Designing a nanobody against a Lysobacter lysozyme inhibitor

A glutamate stands out on the G-type lysozyme inhibitor from Lysobacter, our target: it projects from a loop and hydrogen-bonds to the backbone of the starting nanobody's CDR2. All structures and effects described here come from computation, and none has been measured in an experiment.

The target sequence is: MPRFLRWLALGLALAGAAATAEDRKTVQAVQFAKGASASSVSGRVHGYDTASYTLGAKAGQTMEVRLTGSANAYFNVIAPGQDFAMEDAIERTEWSGELPADGSYRIEVFQPRAQARRGETAQYTIHFRID

The starting binder is: QVQLVESGGGSVQAGGSLRLSCAASGTVDSFAMLGWFRQAPGKEREGVAALYLRQDSAYYADSVKGRFTVSLDNAKNTVYLQMNSLKPEDTALYYCAAESRRSSTQPGRISTDYWGQGTQVTVSA

The predicted pose of the binder on its target:
């Protein structure tokens, strides 16, 4: 039952992130509806928090990522098994790229240091597409 | 035009320390990333440590976490890599690299824009 596994994974990831530090790091898997190639998720980052979204994909597909709803939300895209963002996917508000590998991609949302230091909250919608 | 000039490489025994420096010509305010990459003989170039400058966060390769620290001196436009507890496996040519900030309206065609010439680090058993 894919829905049951999805719920368990989300719950574990959120609980783990909440327990790690004053800077909260959350992770959630993005699910596409049956037959869909796009999805949107509303979220927020407060202070120095980060919110990560994972998507499964295959080499040669094109991924698109776009933030709306806040002028102060940015993201990095990290390919499977990598510690660093892809070269063209550092601190973006929009990104499109051909994917270099099969696996789970991580899209990490943050707000800039100036806003984070002031304790602001960026409320956004993140939009994903994989073709 | 930006130039990146590395220094501080050399030979050291395992367990030792080195500090690499990378002086950037121009202002670092125009960069999204300043960081360090390395290439050992017969291996692909790999990222070591990077500062993402809008986020003000450091990212590290798993193999160097807890041993290496990347930092920036804005007054000197210089990024540093402090390497502690060095291992023979850290032997490599170390490169400084920078990526310019891009407008949110430009398509993602941005690559790492600037590379230094590299500085050799050799760690003896």

Numbering runs sequentially along each chain, not by an antibody scheme. That glutamate is the target's Glu91, and its loop also holds the acidic Asp83, Glu87 and Asp88 and the hydrophobic Phe84 and Ile90. Nearby strands supply Tyr74, Asn76, Glu108 and Phe110, and a helix supplies Arg113. Mutations are always in the binder, and each design is built on the best so far, called the template.

1. What happens to predicted affinity when we introduce Tyr59Phe? The binder's Tyr59, in CDR2, rests against the target's Phe84 and hydrogen-bonds to its Glu108. Predicted affinity falls sharply, and the template stays. No reliable pose emerges, but phenylalanine lacks only the hydroxyl, which suggests that the polar link to Glu108 matters and a ring alone is not enough.

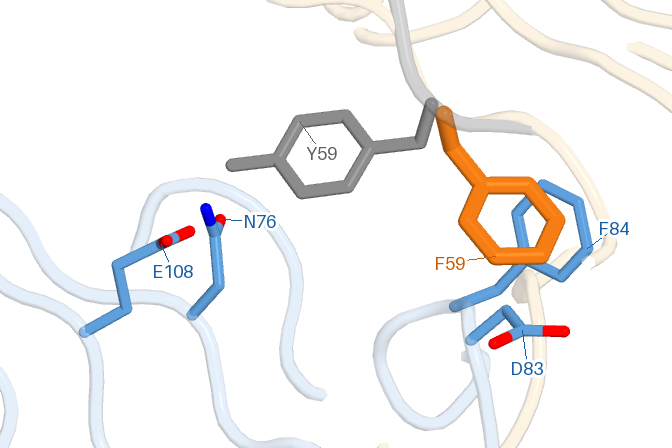
Tyr59Phe laid onto the template's pose, with the old side chain in gray, the new in orange, and target residues Asn76, Asp83, Phe84 and Glu108 in blue. Throughout, dashed lines are the polar contacts of just the one model drawn; a bond that most other predictions lack is treated as absent in the text.

2. Is Arg54Leu a neutral change for binding? This CDR2 arginine lies against the target's Tyr74, Glu91 and Pro112, hydrogen-bonding to Tyr74 and, through its backbone, to Glu91 and Arg113. The change is predicted to be beneficial, and it becomes the template. Leucine keeps everything but the bond to Tyr74, while the binder's Arg101 gains a salt bridge to Glu91. A compact hydrophobic side chain probably suits the tyrosine and proline rings, and may leave Glu91 freer to pair with Arg101.

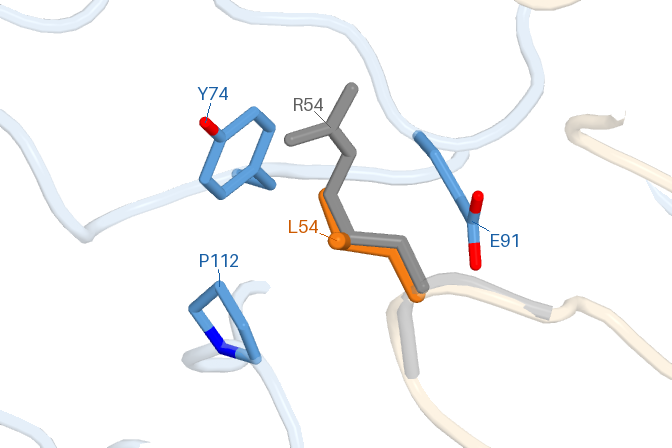
Arg54Leu beside the target's Tyr74, Glu91 and Pro112.

3. Does Leu54Arg + Arg102Gln bind better or worse than the template? Leu54 sits against the target's Tyr74, Glu91 and Pro112, and Arg102, in CDR3, against its Arg92. Worse, by prediction, so neither mutation is kept. Arg54 misses Pro112, Gln102 finds no lasting partner, and the bridge from Arg101 to Glu91 disappears. This fits the idea that arginine at 54 competes with Arg101, though the loss of Arg102 may contribute.

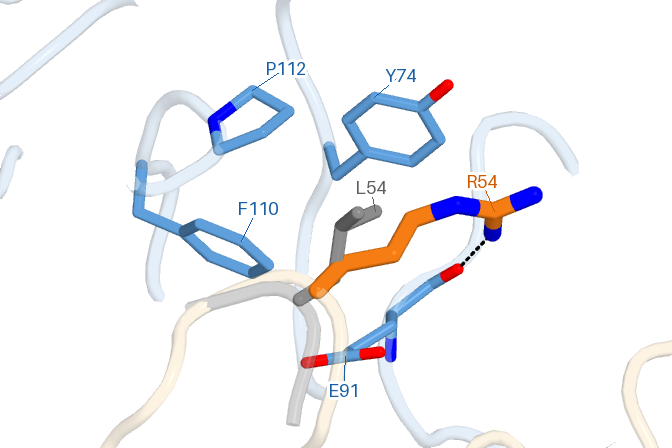
Leu54Arg with the target's Tyr74, Glu91, Phe110 and Pro112.

4. Is Ser104Glu + Ser111His likely to harm binding, given that these CDR3 serines respectively contact the target's Glu94 and graze its Glu87? Yes, the predicted harm is large, and the template stands. The binder cannot be placed with confidence. A new carboxylate beside Glu94 could be repelled, but we cannot separate that from the added bulk of histidine.

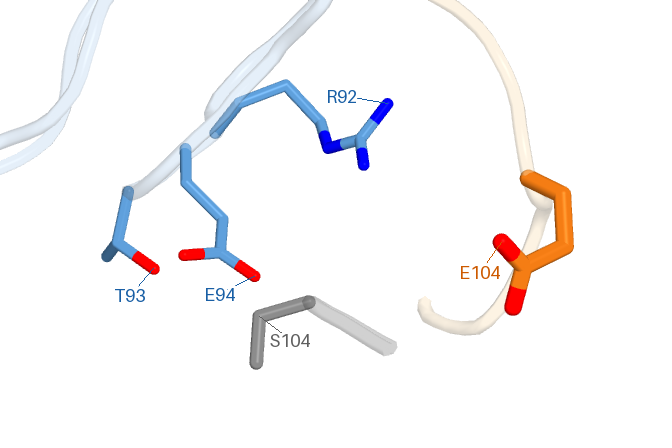
Ser104Glu laid onto the template's pose, near the target's Arg92, Thr93 and Glu94.

5. How does affinity respond to Glu99Thr + Ile110Tyr? Both CDR3 residues only brush the target's Glu87 and Asp88, with Glu99 also skimming Ile90. Computed affinity holds about steady, and we keep the template. Thr99 and Tyr110 just reach Glu87, so marginal contacts seem to have been traded for equally marginal ones.

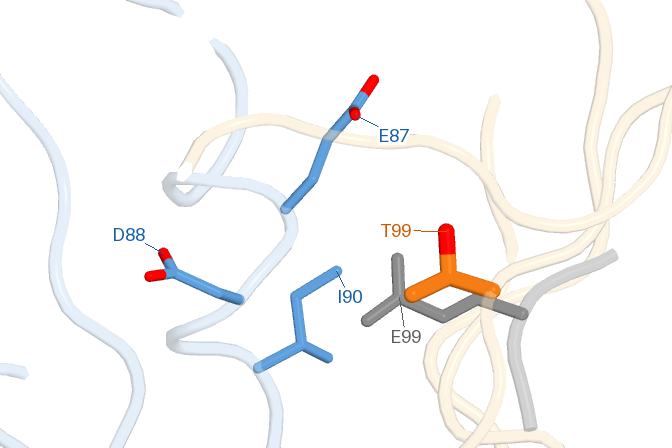
Glu99Thr near the target's Glu87, Asp88 and Ile90.

6. Is Tyr59Trp + Ser104Ala neutral? In this template Tyr59 hydrogen-bonds to the target's Asn76 and Glu108 and leans on Phe84 and Glu108, while Ser104 meets its Glu94. The pair is predicted to be highly detrimental and is dropped. No dependable pose is found. Tryptophan is bulkier and cannot put a donor where tyrosine's hydroxyl sits, a plausible cause, although Ser104 has again changed too.

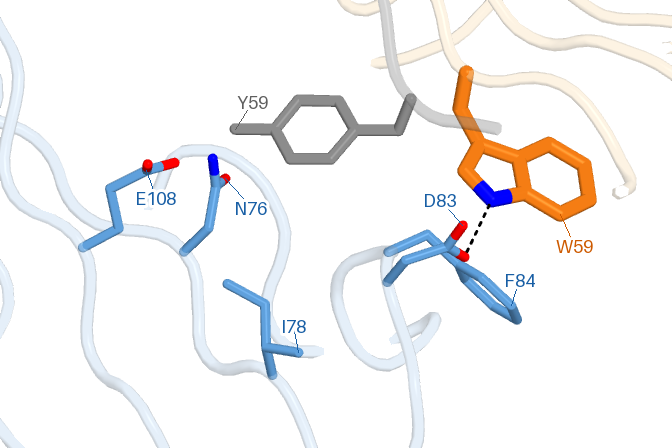
Tyr59Trp among the target's Asn76, Ile78, Asp83, Phe84 and Glu108.

7. Would you expect better or worse binding from Thr105Asn + Gly108Arg? In CDR3, Thr105 has no consistent contact, and Gly108 scarcely reaches the target's Asp88. The prediction is better, and both mutations enter the template. Arg108 forms a salt bridge with Asp88, Asn105 stays unengaged, and the binder's Asp113 now lies against the target's Glu87 despite their like charges. A positive charge facing the acidic loop may be what helps, but neither mutation is tested alone.

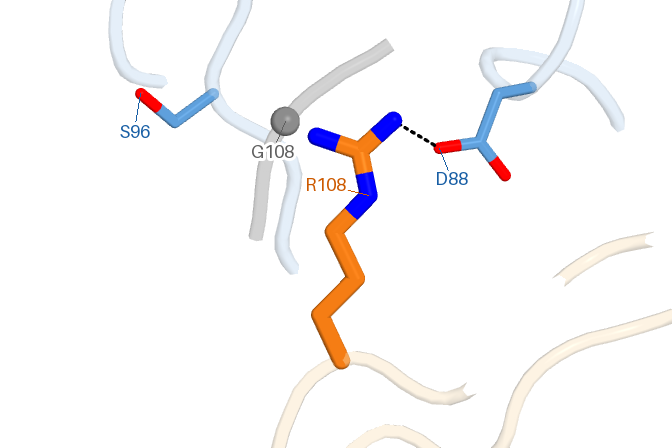
Gly108Arg with the target's Asp88 and Ser96, the old binder laid onto the new pose.

8. Is Gln55Ile likely to be harmful, where the CDR2 glutamine hydrogen-bonds to the target's Asn76, rests on its Phe110 and bonds through the backbone to its Glu91? Yes, modelled binding is far worse, and Gln55 stays. There is no trustworthy pose to inspect. Isoleucine has no amide to offer Asn76, and its branching near the backbone may crowd the turn around Glu91.

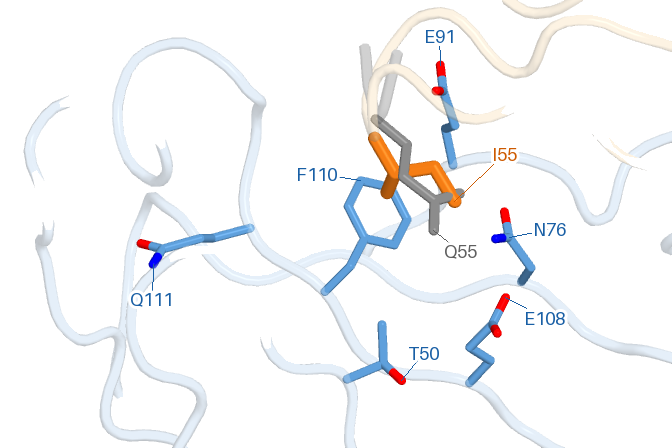
Gln55Ile laid onto the template's pose, with target residues including Asn76, Glu91 and Phe110.

9. What does Leu54Ile + Arg101Asn do to affinity? Leu54 nestles against the target's Tyr74, Glu91 and Pro112, and Arg101 pairs with Glu91. Predicted affinity falls steeply, leaving the template unchanged. Ile54 keeps leucine's contacts, but Asn101 loses the salt bridge and the pose shifts. The binder's Ser57 picks up the target's Asn76 and Glu91, while its Ala32 and Met33 leave Ile90 and its Ala50 leaves Phe84. The missing bridge is the likelier cause, though isoleucine's shape could play a part.

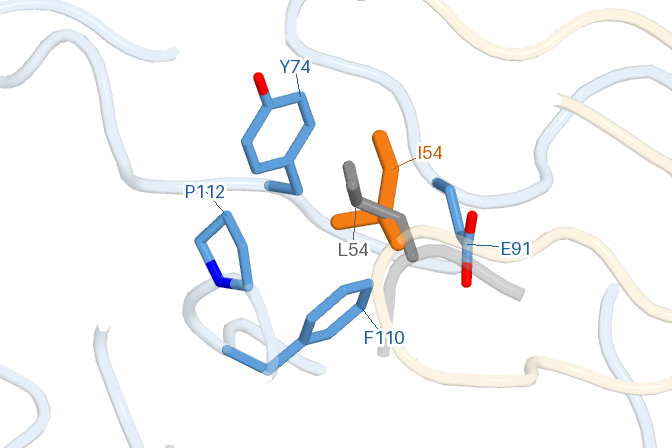
Leu54Ile against the target's Tyr74, Glu91, Phe110 and Pro112.

10. Is Tyr52Trp + Leu53Arg a neutral change? Tyr52, in CDR2, fits among the target's Asn76, Ala85, Ile90 and Glu91 and hydrogen-bonds to the Ala85 backbone, while Leu53's backbone bonds to Glu91. It is computed to be very detrimental and is set aside. In a shifted pose, Trp52 retains only Ile90 and Glu91, and Arg53 makes a backbone bond to the target's Arg113, bringing like charges together. The binder's Ala32, Met33 and Ala50 again lose their hydrophobic partners. Both crowding and repulsion may be at work.

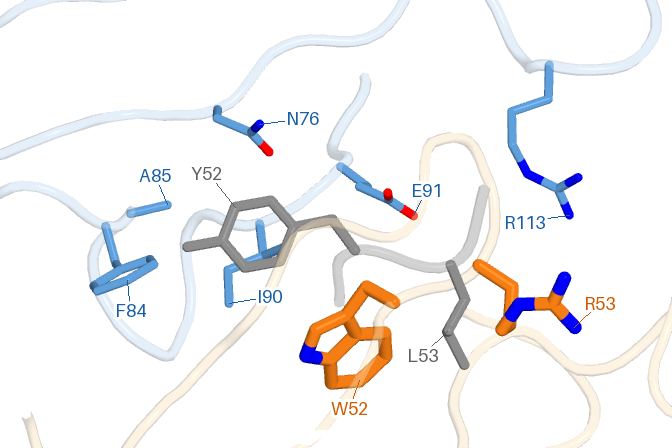
Tyr52Trp + Leu53Arg with the target's Asn76, Phe84, Ala85, Ile90, Glu91 and Arg113.

11. Can you tell whether Leu53Trp + Arg102Lys leaves binding better or worse? Leu53 holds the target's Glu91 through its backbone, and Arg102 now bridges to the target's Asp88 while lying against its like-charged Arg92. Predicted binding is worse, so the template remains. Trp53 preserves the backbone bond, but Lys102 touches only Arg92, and the binder's Asp113 parts from Glu87. The shorter lysine may fail to reach Asp88, although a cost from tryptophan cannot be excluded.

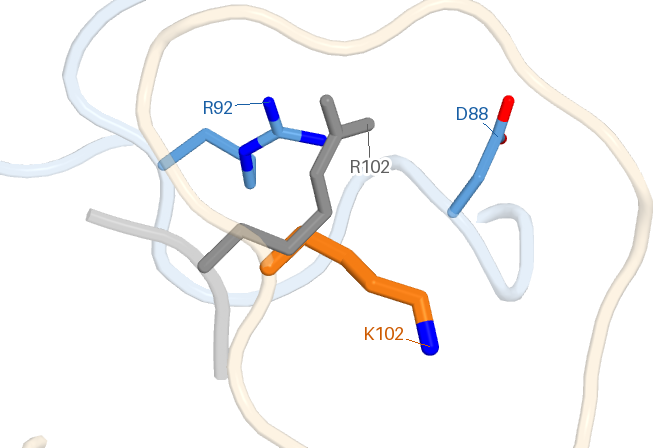
Arg102Lys beside the target's Asp88 and Arg92.

12. Should we expect harm from Leu53Asn + Gln55Trp, when both original backbones bond to the target's Glu91 and Gln55 also engages its Asn76 and Phe110? Yes, severe harm is predicted, and the design is dropped. It yields no convincing pose. As with isoleucine, position 55 loses its amide, which could be enough, but the share due to Asn53 is unknown.

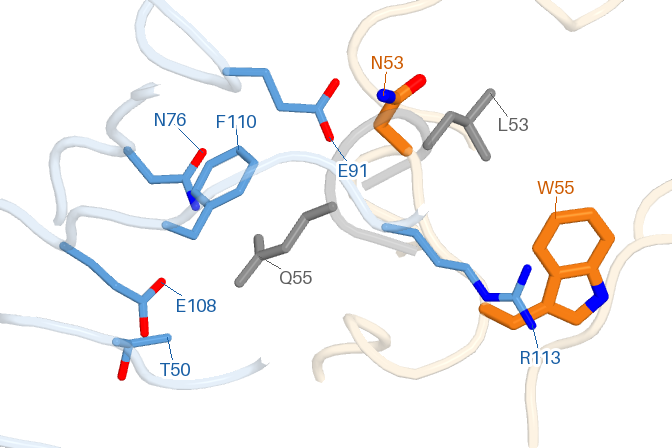
Leu53Asn + Gln55Trp laid onto the template's pose, with target residues including Asn76, Glu91, Phe110 and Arg113.

13. Where does affinity go with Tyr52Asp + Leu54Pro? Tyr52 contacts the target's Asn76, Ala85, Ile90 and Glu91, and Leu54 adds backbone bonds with its Glu91 and Arg113 to the packing on Tyr74 and Pro112. Expected affinity plunges, and we keep the template. The complex has no well-defined arrangement. Aspartate replaces a ring with a negative charge near Glu91, and proline lacks a backbone NH to donate, so either could undo the fit.

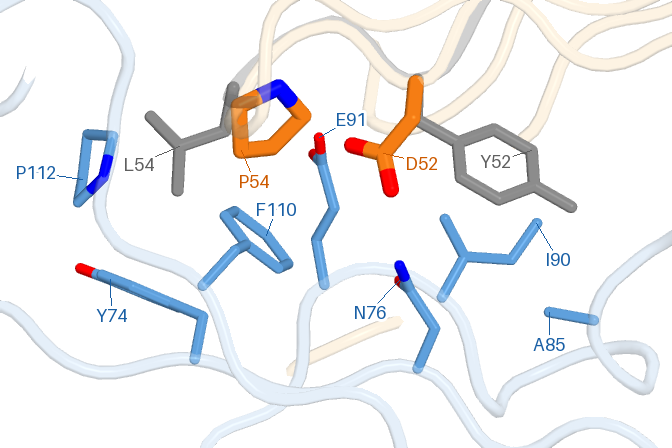
Tyr52Asp + Leu54Pro laid onto the template's pose, with target residues including Tyr74, Ala85, Ile90 and Glu91.

14. Is Tyr59Lys + Arg108Ser neutral, given that Tyr59 touches the target's Phe84 and bonds to its Glu108, while the binder's Arg108 pairs with the target's Asp88? Yes, it is predicted to be about neutral, and the template is retained. Lys59 still lies along Phe84 and forms a salt bridge with Glu108, whereas Ser108 loses touch with the target. Lysine apparently supplies what tyrosine does, a nonpolar body with a donor at the tip. Either the Arg108 bridge is worth little, or a gain at 59 masks its loss.

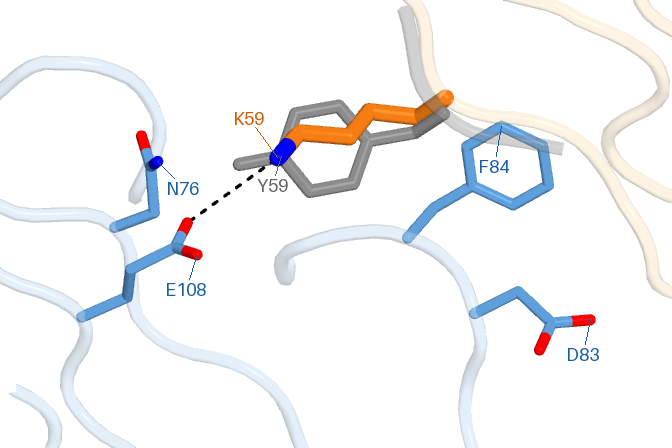
Tyr59Lys with the target's Asn76, Asp83, Phe84 and Glu108.

15. Does Ile110Lys + Asp113Met leave the binder better or worse off? In CDR3, Ile110 now has no stable contact, and Asp113 presses against the target's similarly charged Glu87. Modelled binding is better, and this becomes the template. Met113 keeps the Glu87 contact without the charge, and Lys110 settles against the target's Asp88. The binder's Ser111 gains a backbone bond to Asp88, and its Tyr59 regains a bond to Asn76 and packing on Glu108. Together, the mutations probably make CDR3 a better electrostatic match for the acidic loop.

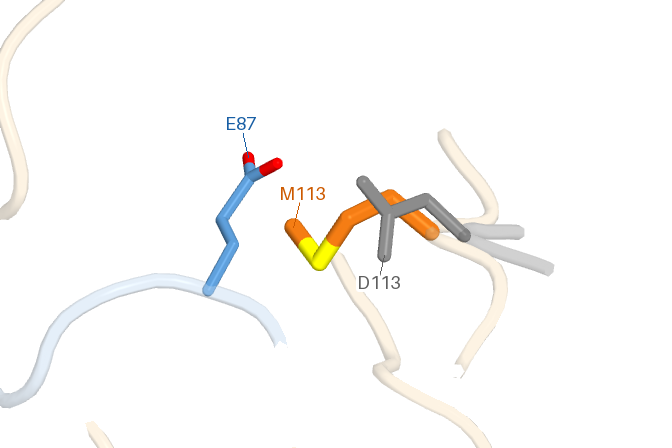
Asp113Met against the target's Glu87.

16. Is Glu99Val likely to hurt, now that Glu99 lies against the target's Glu87 and hydrogen-bonds to the backbone of its Asp88, close to that residue's negative charge? Yes, predicted binding weakens, so Glu99 stays. Val99 contacts Glu87 and Ile90 but loses the hydrogen bond. The binder's Ser104 and Pro107 find new contacts along the target's Thr93 to Trp95, yet Arg102 loses its bridge to Asp88 and Tyr59 its bond to Asn76. In this template, unlike the one that tolerates threonine, Glu99 may help position CDR3.

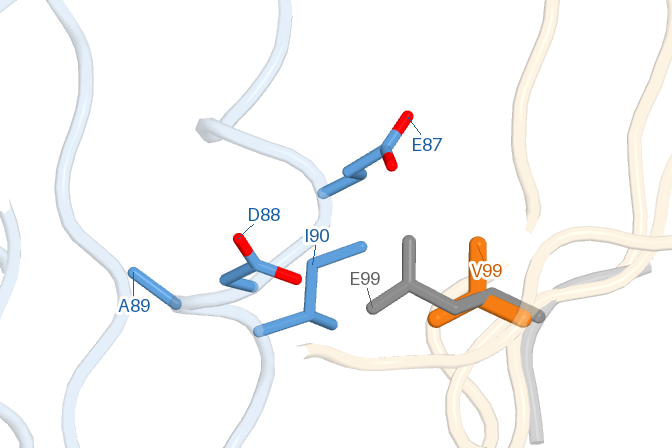
Glu99Val beside the target's Glu87, Asp88, Ala89 and Ile90.

17. What happens to affinity with Asp56Arg + Tyr59Leu? Asp56, in CDR2, forms a salt bridge with the target's Arg113, and Tyr59 engages its Asn76, Phe84 and Glu108. Computed affinity falls a long way, and the template stands. Neither new residue holds a contact, and the pose shifts, separating the binder's Tyr52 and Leu53 from Glu91. Leucine has no polar tip for Glu108, and Arg56 may be repelled by Arg113, so both could contribute.

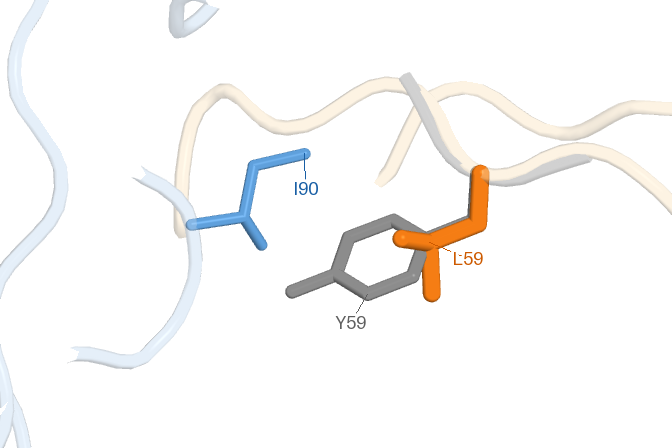
Tyr59Leu with the target's Ile90, the old binder laid onto the new pose.

18. Is Asp56Ala neutral, when the aspartate both rests against the target's Arg113 and pairs with its charge? Yes, predicted binding is about equal, and the template is kept. Ala56 still touches Arg113 without the salt bridge. That bridge seems to add little, perhaps because water competes well for both charges.

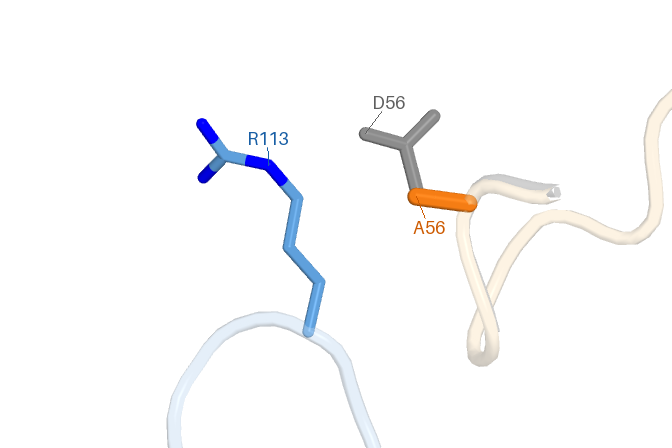
Asp56Ala next to the target's Arg113.

The best overall is design 15, which carries Arg54Leu + Thr105Asn + Gly108Arg + Ile110Lys + Asp113Met. Its interface is modelled with confidence, and it is predicted to bind far better than the starting nanobody.

Its sequence is: QVQLVESGGGSVQAGGSLRLSCAASGTVDSFAMLGWFRQAPGKEREGVAALYLLQDSAYYADSVKGRFTVSLDNAKNTVYLQMNSLKPEDTALYYCAAESRRSSNQPRRKSTMYWGQGTQVTVSA

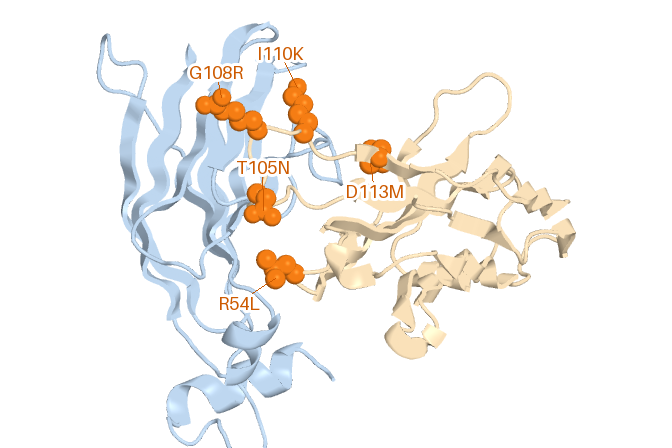
The whole final complex, with the target in pale blue, the binder in pale orange and the side chains that differ from the start as orange spheres.

What, then, does this target want? The predictions favor a CDR2 whose backbone at 53 to 55 cradles the target's Glu91, with tyrosine at 52 against Ala85 and Ile90, leucine at 54 against Tyr74 and Pro112, and glutamine at 55 bonding to Asn76. Binder position 59 appears to need a side chain that lies along Phe84 and donates to Glu108, as tyrosine does and lysine seemingly can. Position 56 does about as well with alanine as with aspartate.

In CDR3, the predictions favor complementing the acidic loop: arginine at 101 for the target's Glu91, arginine at 102 and lysine at 110 for its Asp88, and an uncharged residue at 113 beside its Glu87. These preferences come from paired mutations, so they are less certain, and the case for Arg108 is weaker still because its bridge is absent from the final model. The binder's Glu99 is worth keeping despite its charge. The changes to avoid are those that remove the polar groups at 55 or 59 and, more tentatively, those that resize 52, put proline at 54, replace Ser104, or aim a positive charge at the target's Arg113.